# A nanobody against a Hyphomonadaceae response regulator

The target is a response regulator from Hyphomonadaceae, possibly just one domain of it. The site is a helical surface bordered by loops, mixing hydrophobic and charged side chains.

Target sequence: MSSTNLSSDRAKAAPASRLILVEDDENVRRSMTMLLRARGFRIDAFRNGTELLMMNGQHGGDCLLIDYKMPRIDGLELMRRTREINDRTPAIMITGFYSDSLQERALQVGYSRVVEKPSTPAILEDTIRQMLS

Starting nanobody: QVQLVESGGGLVQAGGSLRLSCAASGSVSNILANGWYRQAPGKQRELVAAIFSDGRIYYADSVKGRFTISRDNAKNTVYLQMNSLKPGDTAVYYCNLFLLRPDGIDSYWGQGTQVTVSS

The two are predicted to dock like this:
């Protein structure tokens, strides 16, 4: 507690939530990073699942956002491996095509939600904040 | 089956340098990434540096500017050049290798090499 709007009388603010994005498409990765930062999140973005797995659970993220369709390691395989190393970070799968079958499989491997892309910025933000509350 | 053997660790005074090597043998194909990790007593193993199949490189903030990772593909060997060593760099250093297999990803760890930095 410091009493500073000018540094002396503000209530202490909680740190902004940190999101980990795994998305192989450079344009989508940049666009989502910009969008989520504009909504007040901190973002670390990875190009593929190997980059996330190399962090060995020490990525500092509060929520994982993982694209389903990625070359070599898709979002289902990535989540299975993430849970195998006991990384329990809440996760959302992002997919260009939703199906009930995909949602069932995603939940089974450890995702909390599946969000269809493109989604409105508000829907993605609300989903993240609801999961983190 | 793959085996990783680290070498190059030892005792060094603060400010000094060491070069770690990690040679991979066996069925080494379709490399996704090599990494160097370290673990100090009572602490969790942490990623220090990684080199990915596309050539991108990662360094932990604590070692940026002091450590350099590189790979010799012909020898299946990854290196960690450690300069300006500090007592806080004292740890067992492990190399790691991720491979893409037909049925998923395999990962392998070396047995580790001790690095001790005296003040």
């Amino acid at each position: 507690m410091s009493s500073t709007n000018l540094s002396s009388d503000r209530a202490k603010a909680a740190p902004a939530s940190r999101l980990i994005l795994v998305e192989d498409d450079e344009n989508v990765r940049r666009s989502m990073t910009m969008l989520l930062r504009a909504r007040g999140f901190r973002i670390d973005a990875f190009r593929n699942g190997t980059e996330l797995l190399m962090m060995n659970g020490q990525h500092g993220g509060d929520c994982l956002l993982i694209d389903y369709k990625m070359p070599r390691i898709d979002g289902l395989e990535l989540m299975r491996r993430t849970r195998e190393i006991n990384d329990r970070t809440p996760a959302i799968m992002i997919t260009g095509f939703y199906s009930d079958s995909l949602q069932e499989r995603a939940l089974q491997v450890g995702y909390s939600r599946v969000v269809e892309k493109p989604s409105t910025p508000a829907i993605l933000e609300d989903t993240i904040r609801q999961m983190l509350s | 089956q793959v085996q990783l053997v680290e070498s190059g660790g030892g005792l060094v005074q603060a400010g000094g340098s060491l070069r770690l090597s990690c040679a991979a043998s066996g069925s080494v194909s379709n490399i996704l990434a090599n990494g160097w990790y370290r673990q100090a007593p009572g602490k969790q193993r942490e990623l220090v540096a990684a080199i990915f199949s596309d050539g991108r490189i990662y360094y932990a903030d604590s070692v940026k500017g002091r450590f350099t990772i590189s790979r010799d593909n012909a020898k299946n060997t990854v290196y960690l050049q450690m300069n300006s060593l500090k007592p806080g760099d004292t740890a067992v250093y492990y190399c790691n290798l991720f491979l893409l297999r037909p049925d998923g990803i395999d990962s392998y760890w070396g047995q580790g090499t001790q690095v001790t930095v005296s003040s």

Numbering is sequential along each chain, not an antibody scheme. All structures and effects on binding here are computed, not measured in a laboratory.

Initially, the nanobody's A33, Y37, L47, F52 and F98 surround target M54, with Y37 also hydrogen-bonding to its backbone. Each round mutates the reference, the best design so far.

## Round 1: A to F at position 33, R to D at 56, I to W at 105

The binder's A33 rests on target M54, R56 pairs with E51 beside like-charged R47, and I105 contacts I73 and R81. The variant scores about level with the reference, which stays. Its pose differs: F33 meets target L35, D56 pairs with R39, and W105 lies against V28, M32, I94, K117 and P118. This says little about the original site.

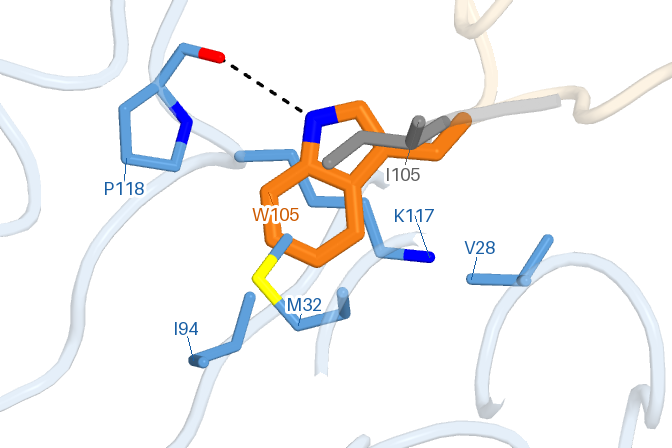
I to W at 105 near target V28, M32 and P118, old binder overlaid on the new pose (old side chain gray, new orange, target blue). Each close-up shows one of several predicted models, with close polar atoms joined by dashes; the text goes by what most predictions agree on, which may be fewer bonds.

## Round 2: F to V at position 98, G to T at 104, I to V at 105

In CDR3, F98 covers target T50, L53 and M54, G104 grazes E77 and R81, and I105 leans on I73. The result scores below the reference. T104 hydrogen-bonds to R81 and V105 keeps its predecessor's contacts, but V98 only brushes T50, suggesting valine is too short there.

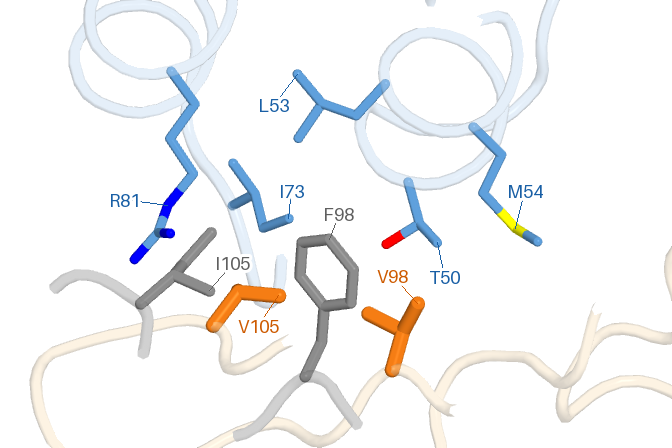
Mutations at 98 and 105 with target L53, M54, I73 and R81.

## Round 3: R to S at position 56

R56, in CDR2, lies against target R47 and forms a salt bridge with E51. Serine scores far below the reference, with no reliable pose. This design may depend on that bridge.

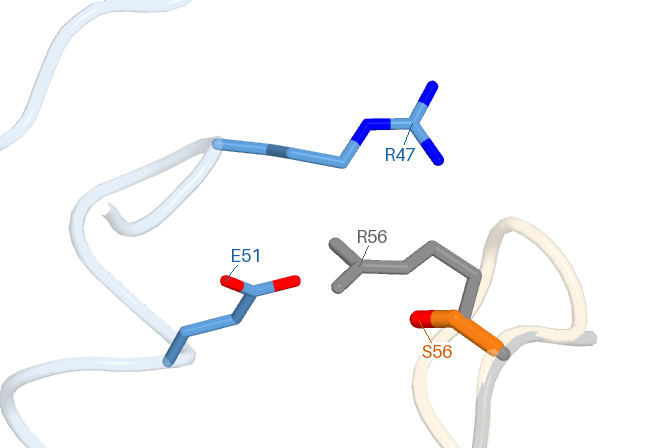
R to S at 56, overlaid on the earlier pose, with target R47 and E51.

## Round 4: L to F at position 32, F to M at 52, D to T at 106

L32 skims target T50, R72 and I73, F52 covers T50, E51 and M54, and D106 has no steady partner. These mutations score far below the reference. The model cannot place the binder confidently; losing the ring at 52 is one possible cause.

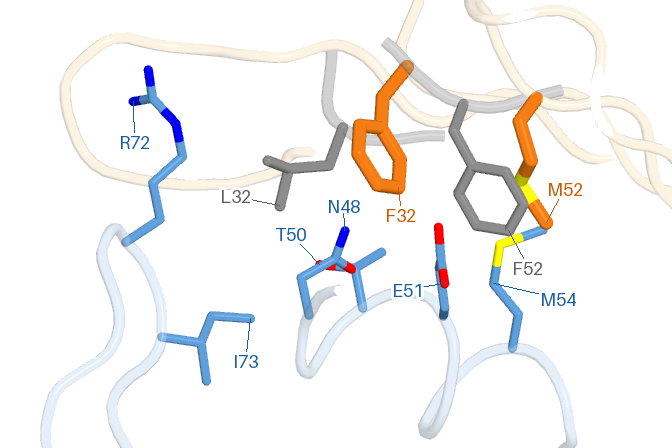
Mutations at 32 and 52 with target T50, E51, M54 and R72.

## Round 5: S to I at position 107

S107, in CDR3, makes no consistent target contact. Isoleucine scores above the reference and is carried forward. It only grazes target R81, which hardly explains the gain.

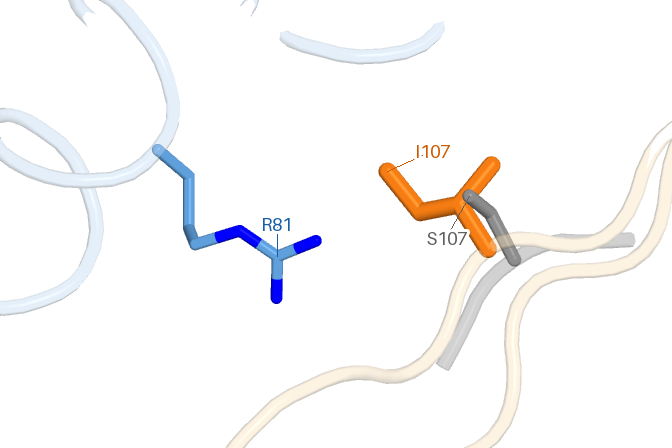
S to I at 107 beside target R81.

## Round 6: N to Y at position 34, F to V at 52, L to M at 100

N34 brushes target M54, F52 spans T50, E51 and M54, and L100 rests on R72. The variant lands far below the reference. Y34 and M100 keep similar contacts, but V52 scarcely reaches E51 and M54, and binder Q44 loses target Q58. Reduced cover at 52 is the likeliest cost.

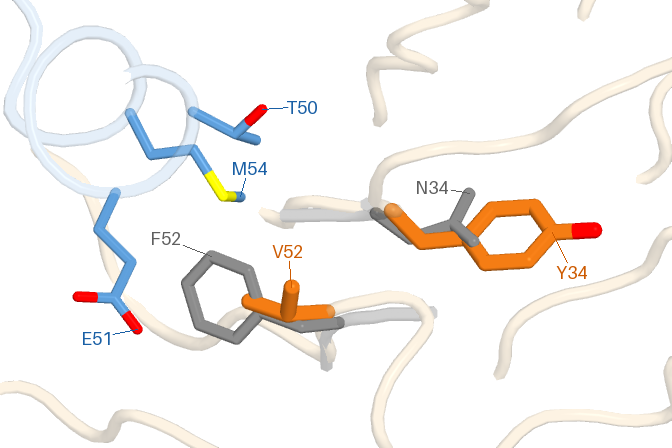
Mutations at 34 and 52 with target T50, E51 and M54.

## Round 7: R to S at position 56, L to I at 100, I to F at 105

R56 bridges to target E51, L100 meets R72, and I105 contacts I73 and R81. Together the mutations score far below the reference. No dependable pose emerges, echoing round 3, so S56 could suffice to explain it.

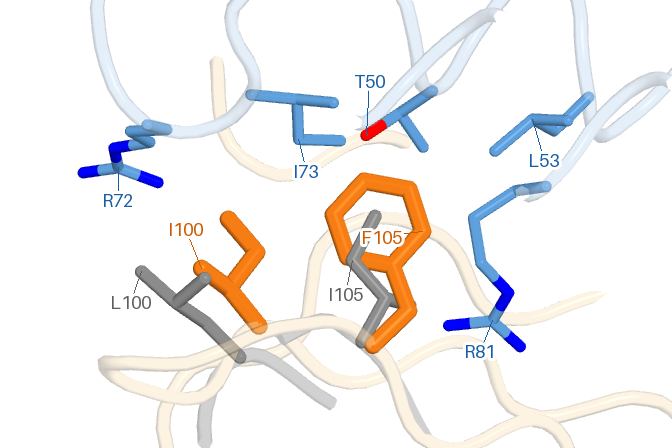
Mutations at 100 and 105, overlaid on the earlier pose, with target R72, I73 and R81.

## Round 8: A to G at position 33

A33, in CDR1, sets its methyl against target M54. Glycine scores below the reference. G33 barely reaches M54, binder L47 shifts from M54 to M55, F52 loses T50, and Q44 loses Q58. Removing the methyl apparently loosens this design's packing.

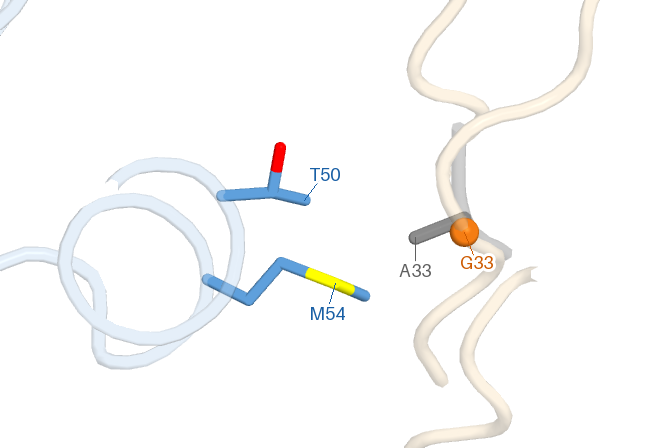
A to G at 33 with target T50 and M54.

## Round 9: A to G at position 33, N to S at 34, F to Y at 52

A33 and, lightly, N34 touch target M54, while F52 covers T50, E51 and M54. This combination scores above the reference and replaces it. Y52 keeps all three contacts, G33 and S34 touch only lightly, and binder L32 and L47 gain T50 and M55, respectively. Since glycine alone hurt, its companions presumably compensate, perhaps with the smaller residues accommodating tyrosine.

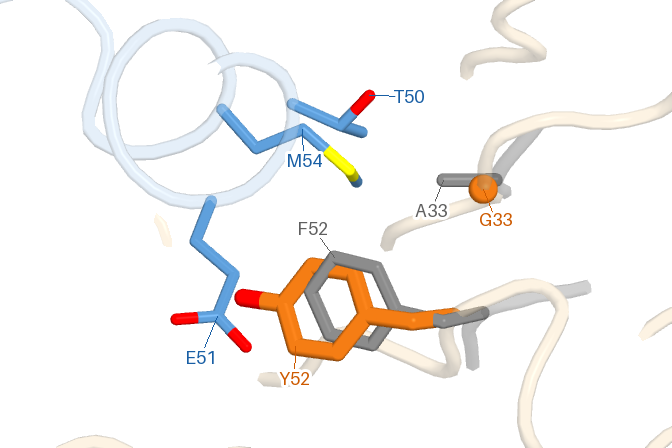
Mutations at 33 and 52 with target T50, E51 and M54.

## Round 10: Y to Q at position 52, R to D at 56, L to I at 100

Y52 lies across target T50, E51 and M54, R56 pairs with E51, and L100 meets R72. The variant scores far below the reference. Q52 trades packing for hydrogen bonds to N48 and E51, while D56 pairs with R47 but sits near like-charged E51. I100 retains R72. The polar gains probably cannot replace the ring.

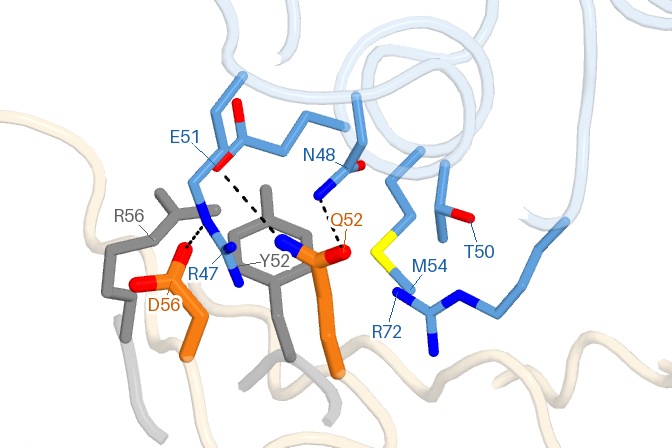
Mutations at 52 and 56 with target R47, N48, E51 and M54.

## Round 11: L to Y at position 100, I to F at 105, I to V at 107

L100 rests on target R72, I105 on I73 and R81, and I107 grazes R81. The score is essentially unchanged, so the reference stands. Those contacts persist, including the backbone hydrogen bond from 105 to R81, and F105 adds L53. This edge seems tolerant of larger side chains.

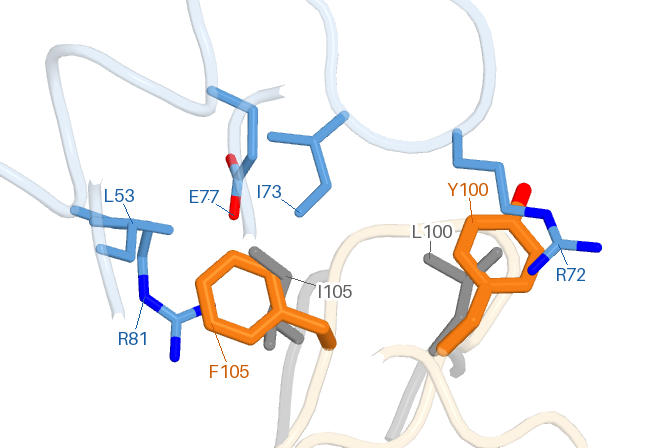
Mutations at 100 and 105 with target L53, R72, I73 and R81.

## Round 12: D to N at position 54, R to Y at 56, I to V at 105

Binder D54 brushes target R47, R56 bridges to E51, and I105 contacts I73 and R81. These score below the reference. N54 loses contact, Y56 packs against R47 and E51 and hydrogen-bonds to R47, and V105 adds a backbone bond to E77 but stops packing on R81. Removing both CDR2 charges may be the cost.

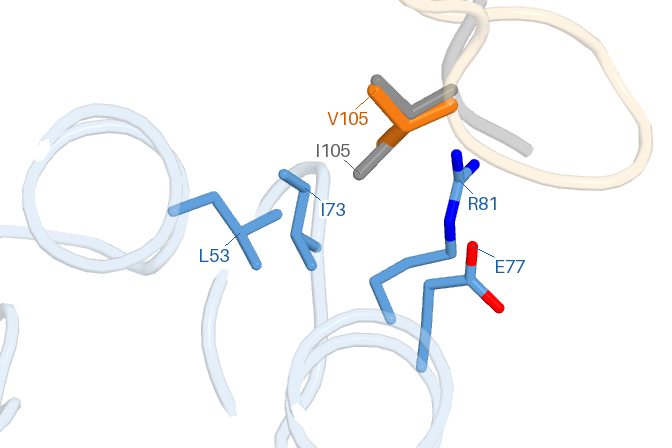
I to V at 105 with target I73, E77 and R81.

## Round 13: S to N at position 34, Y to R at 52, Y to F at 58

S34 skims target M54, Y52 covers T50, E51 and M54, and Y58 rests on M55. The design falls far below the reference, without a trustworthy pose. Arginine plausibly suits the methionine surface poorly, though its effect is not isolated.

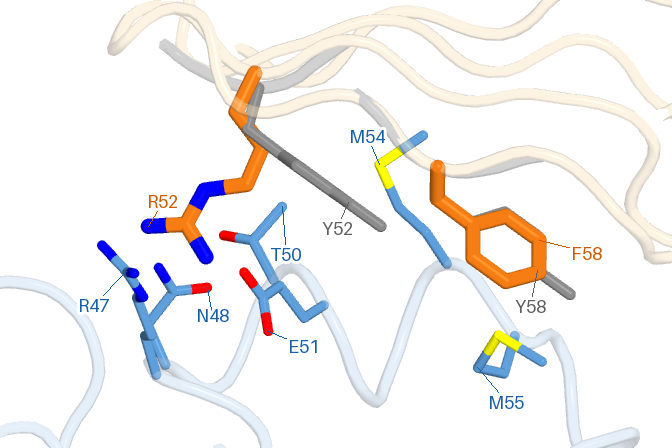
Mutations at 52 and 58, overlaid on the earlier pose, with target E51, M54 and M55.

## Round 14: R to S at position 56, F to I at 98, I to V at 105

R56 sits between target R47 and E51, F98 covers L53 and M54, and I105 contacts I73 and R81. The variant scores above the reference and takes its place. S56 hydrogen-bonds to R47, I98 retains both partners, and V105 keeps its packing while bonding through its backbone to E77 and R81. Binder L32 gains I73 and W109 gains target N56, though L47 loses M55.

Serine removes a likely repulsion with R47, but did so in rounds 3 and 7 too. The accompanying mutations, or those from round 9, may make the E51 bridge dispensable.

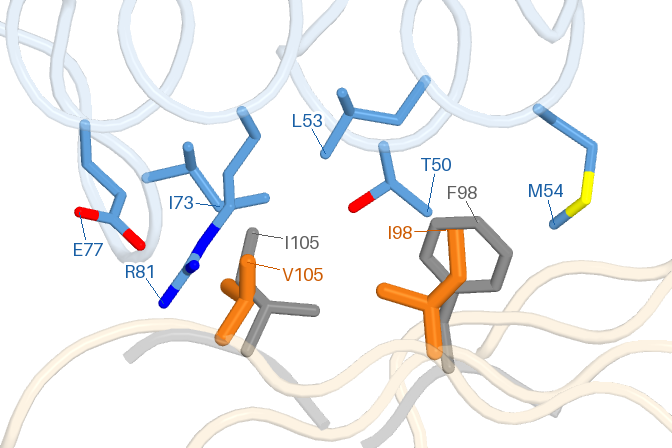
Mutations at 98 and 105 with target L53, M54, I73, E77 and R81.

## Round 15: Y to W at position 52

Y52 packs against target T50, E51 and M54. Tryptophan scores far below the reference. It touches the same residues, so contacts do not explain the drop; the larger ring may fit awkwardly.

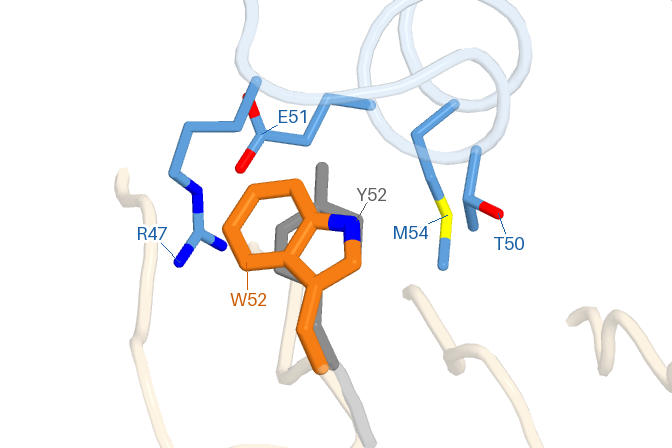
Y to W at 52 with target T50, E51 and M54.

## Round 16: G to P at position 33, S to N at 56, I to R at 98

G33 grazes target T50 and M54, S56 bonds to R47, and I98 covers L53 and M54. The result is far below the reference, with placement uncertain. Proline may strain CDR1, and arginine would bring charge into a hydrophobic patch.

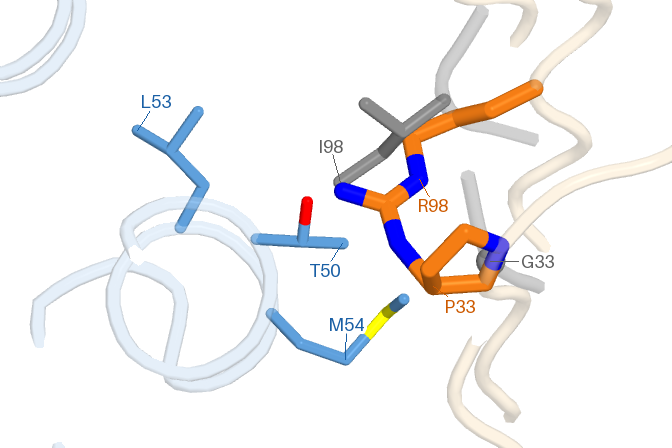
Mutations at 33 and 98, overlaid on the earlier pose, with target T50, L53 and M54.

## Round 17: G to D at position 35, Y to L at 52, D to V at 54

G35 brushes target M54, Y52 covers T50, E51 and M54, and binder D54 now pairs with R47. This set scores far below the reference and yields no convincing pose. A charge beside M54, the missing ring or the lost salt bridge could each contribute.

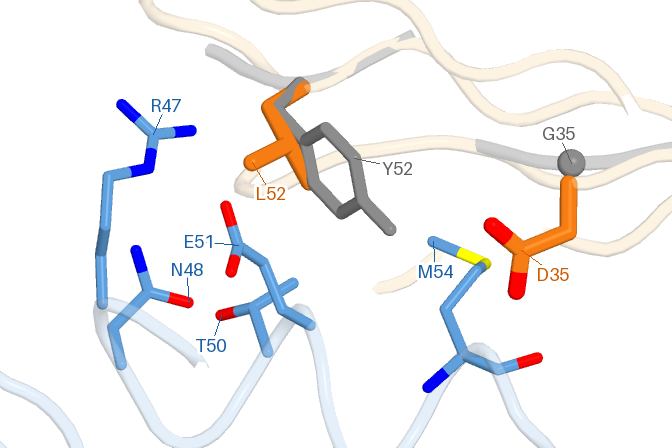
Mutations at 35 and 52, overlaid on the earlier pose, with target R47, E51 and M54.

## What the target wants

The best design comes from round 14 and scores far above the start, with a confidently predicted interface. It carries G33, S34, Y52, S56, I98, V105 and I107.

Final nanobody: QVQLVESGGGLVQAGGSLRLSCAASGSVSNILGSGWYRQAPGKQRELVAAIYSDGSIYYADSVKGRFTISRDNAKNTVYLQMNSLKPGDTAVYYCNLILLRPDGVDIYWGQGTQVTVSS

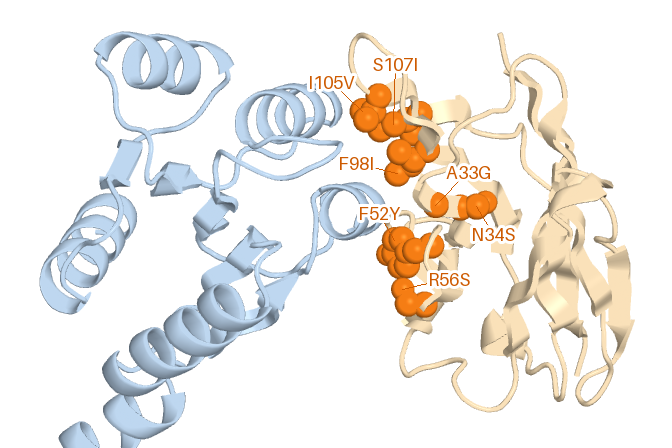
The final complex, target pale blue and binder pale orange, with mutated side chains as orange spheres.

The predictions favor enclosing target M54 with binder Y37, L47, A50, Y52 and I98. Position 52 does best with tyrosine or phenylalanine, and 98 with a hydrophobic residue larger than valine. Beside target R47, they favor D54 and S56, although serine helps only in combination, as does G33.

Along target R72, I73 and R81, the preference is for nonpolar packing from binder L32, L100 and V105, backbone hydrogen bonds from 105, and isoleucine over serine at 107. The predictions argue against tryptophan or non-aromatic residues at 52 and, less directly, against new charges around target M54.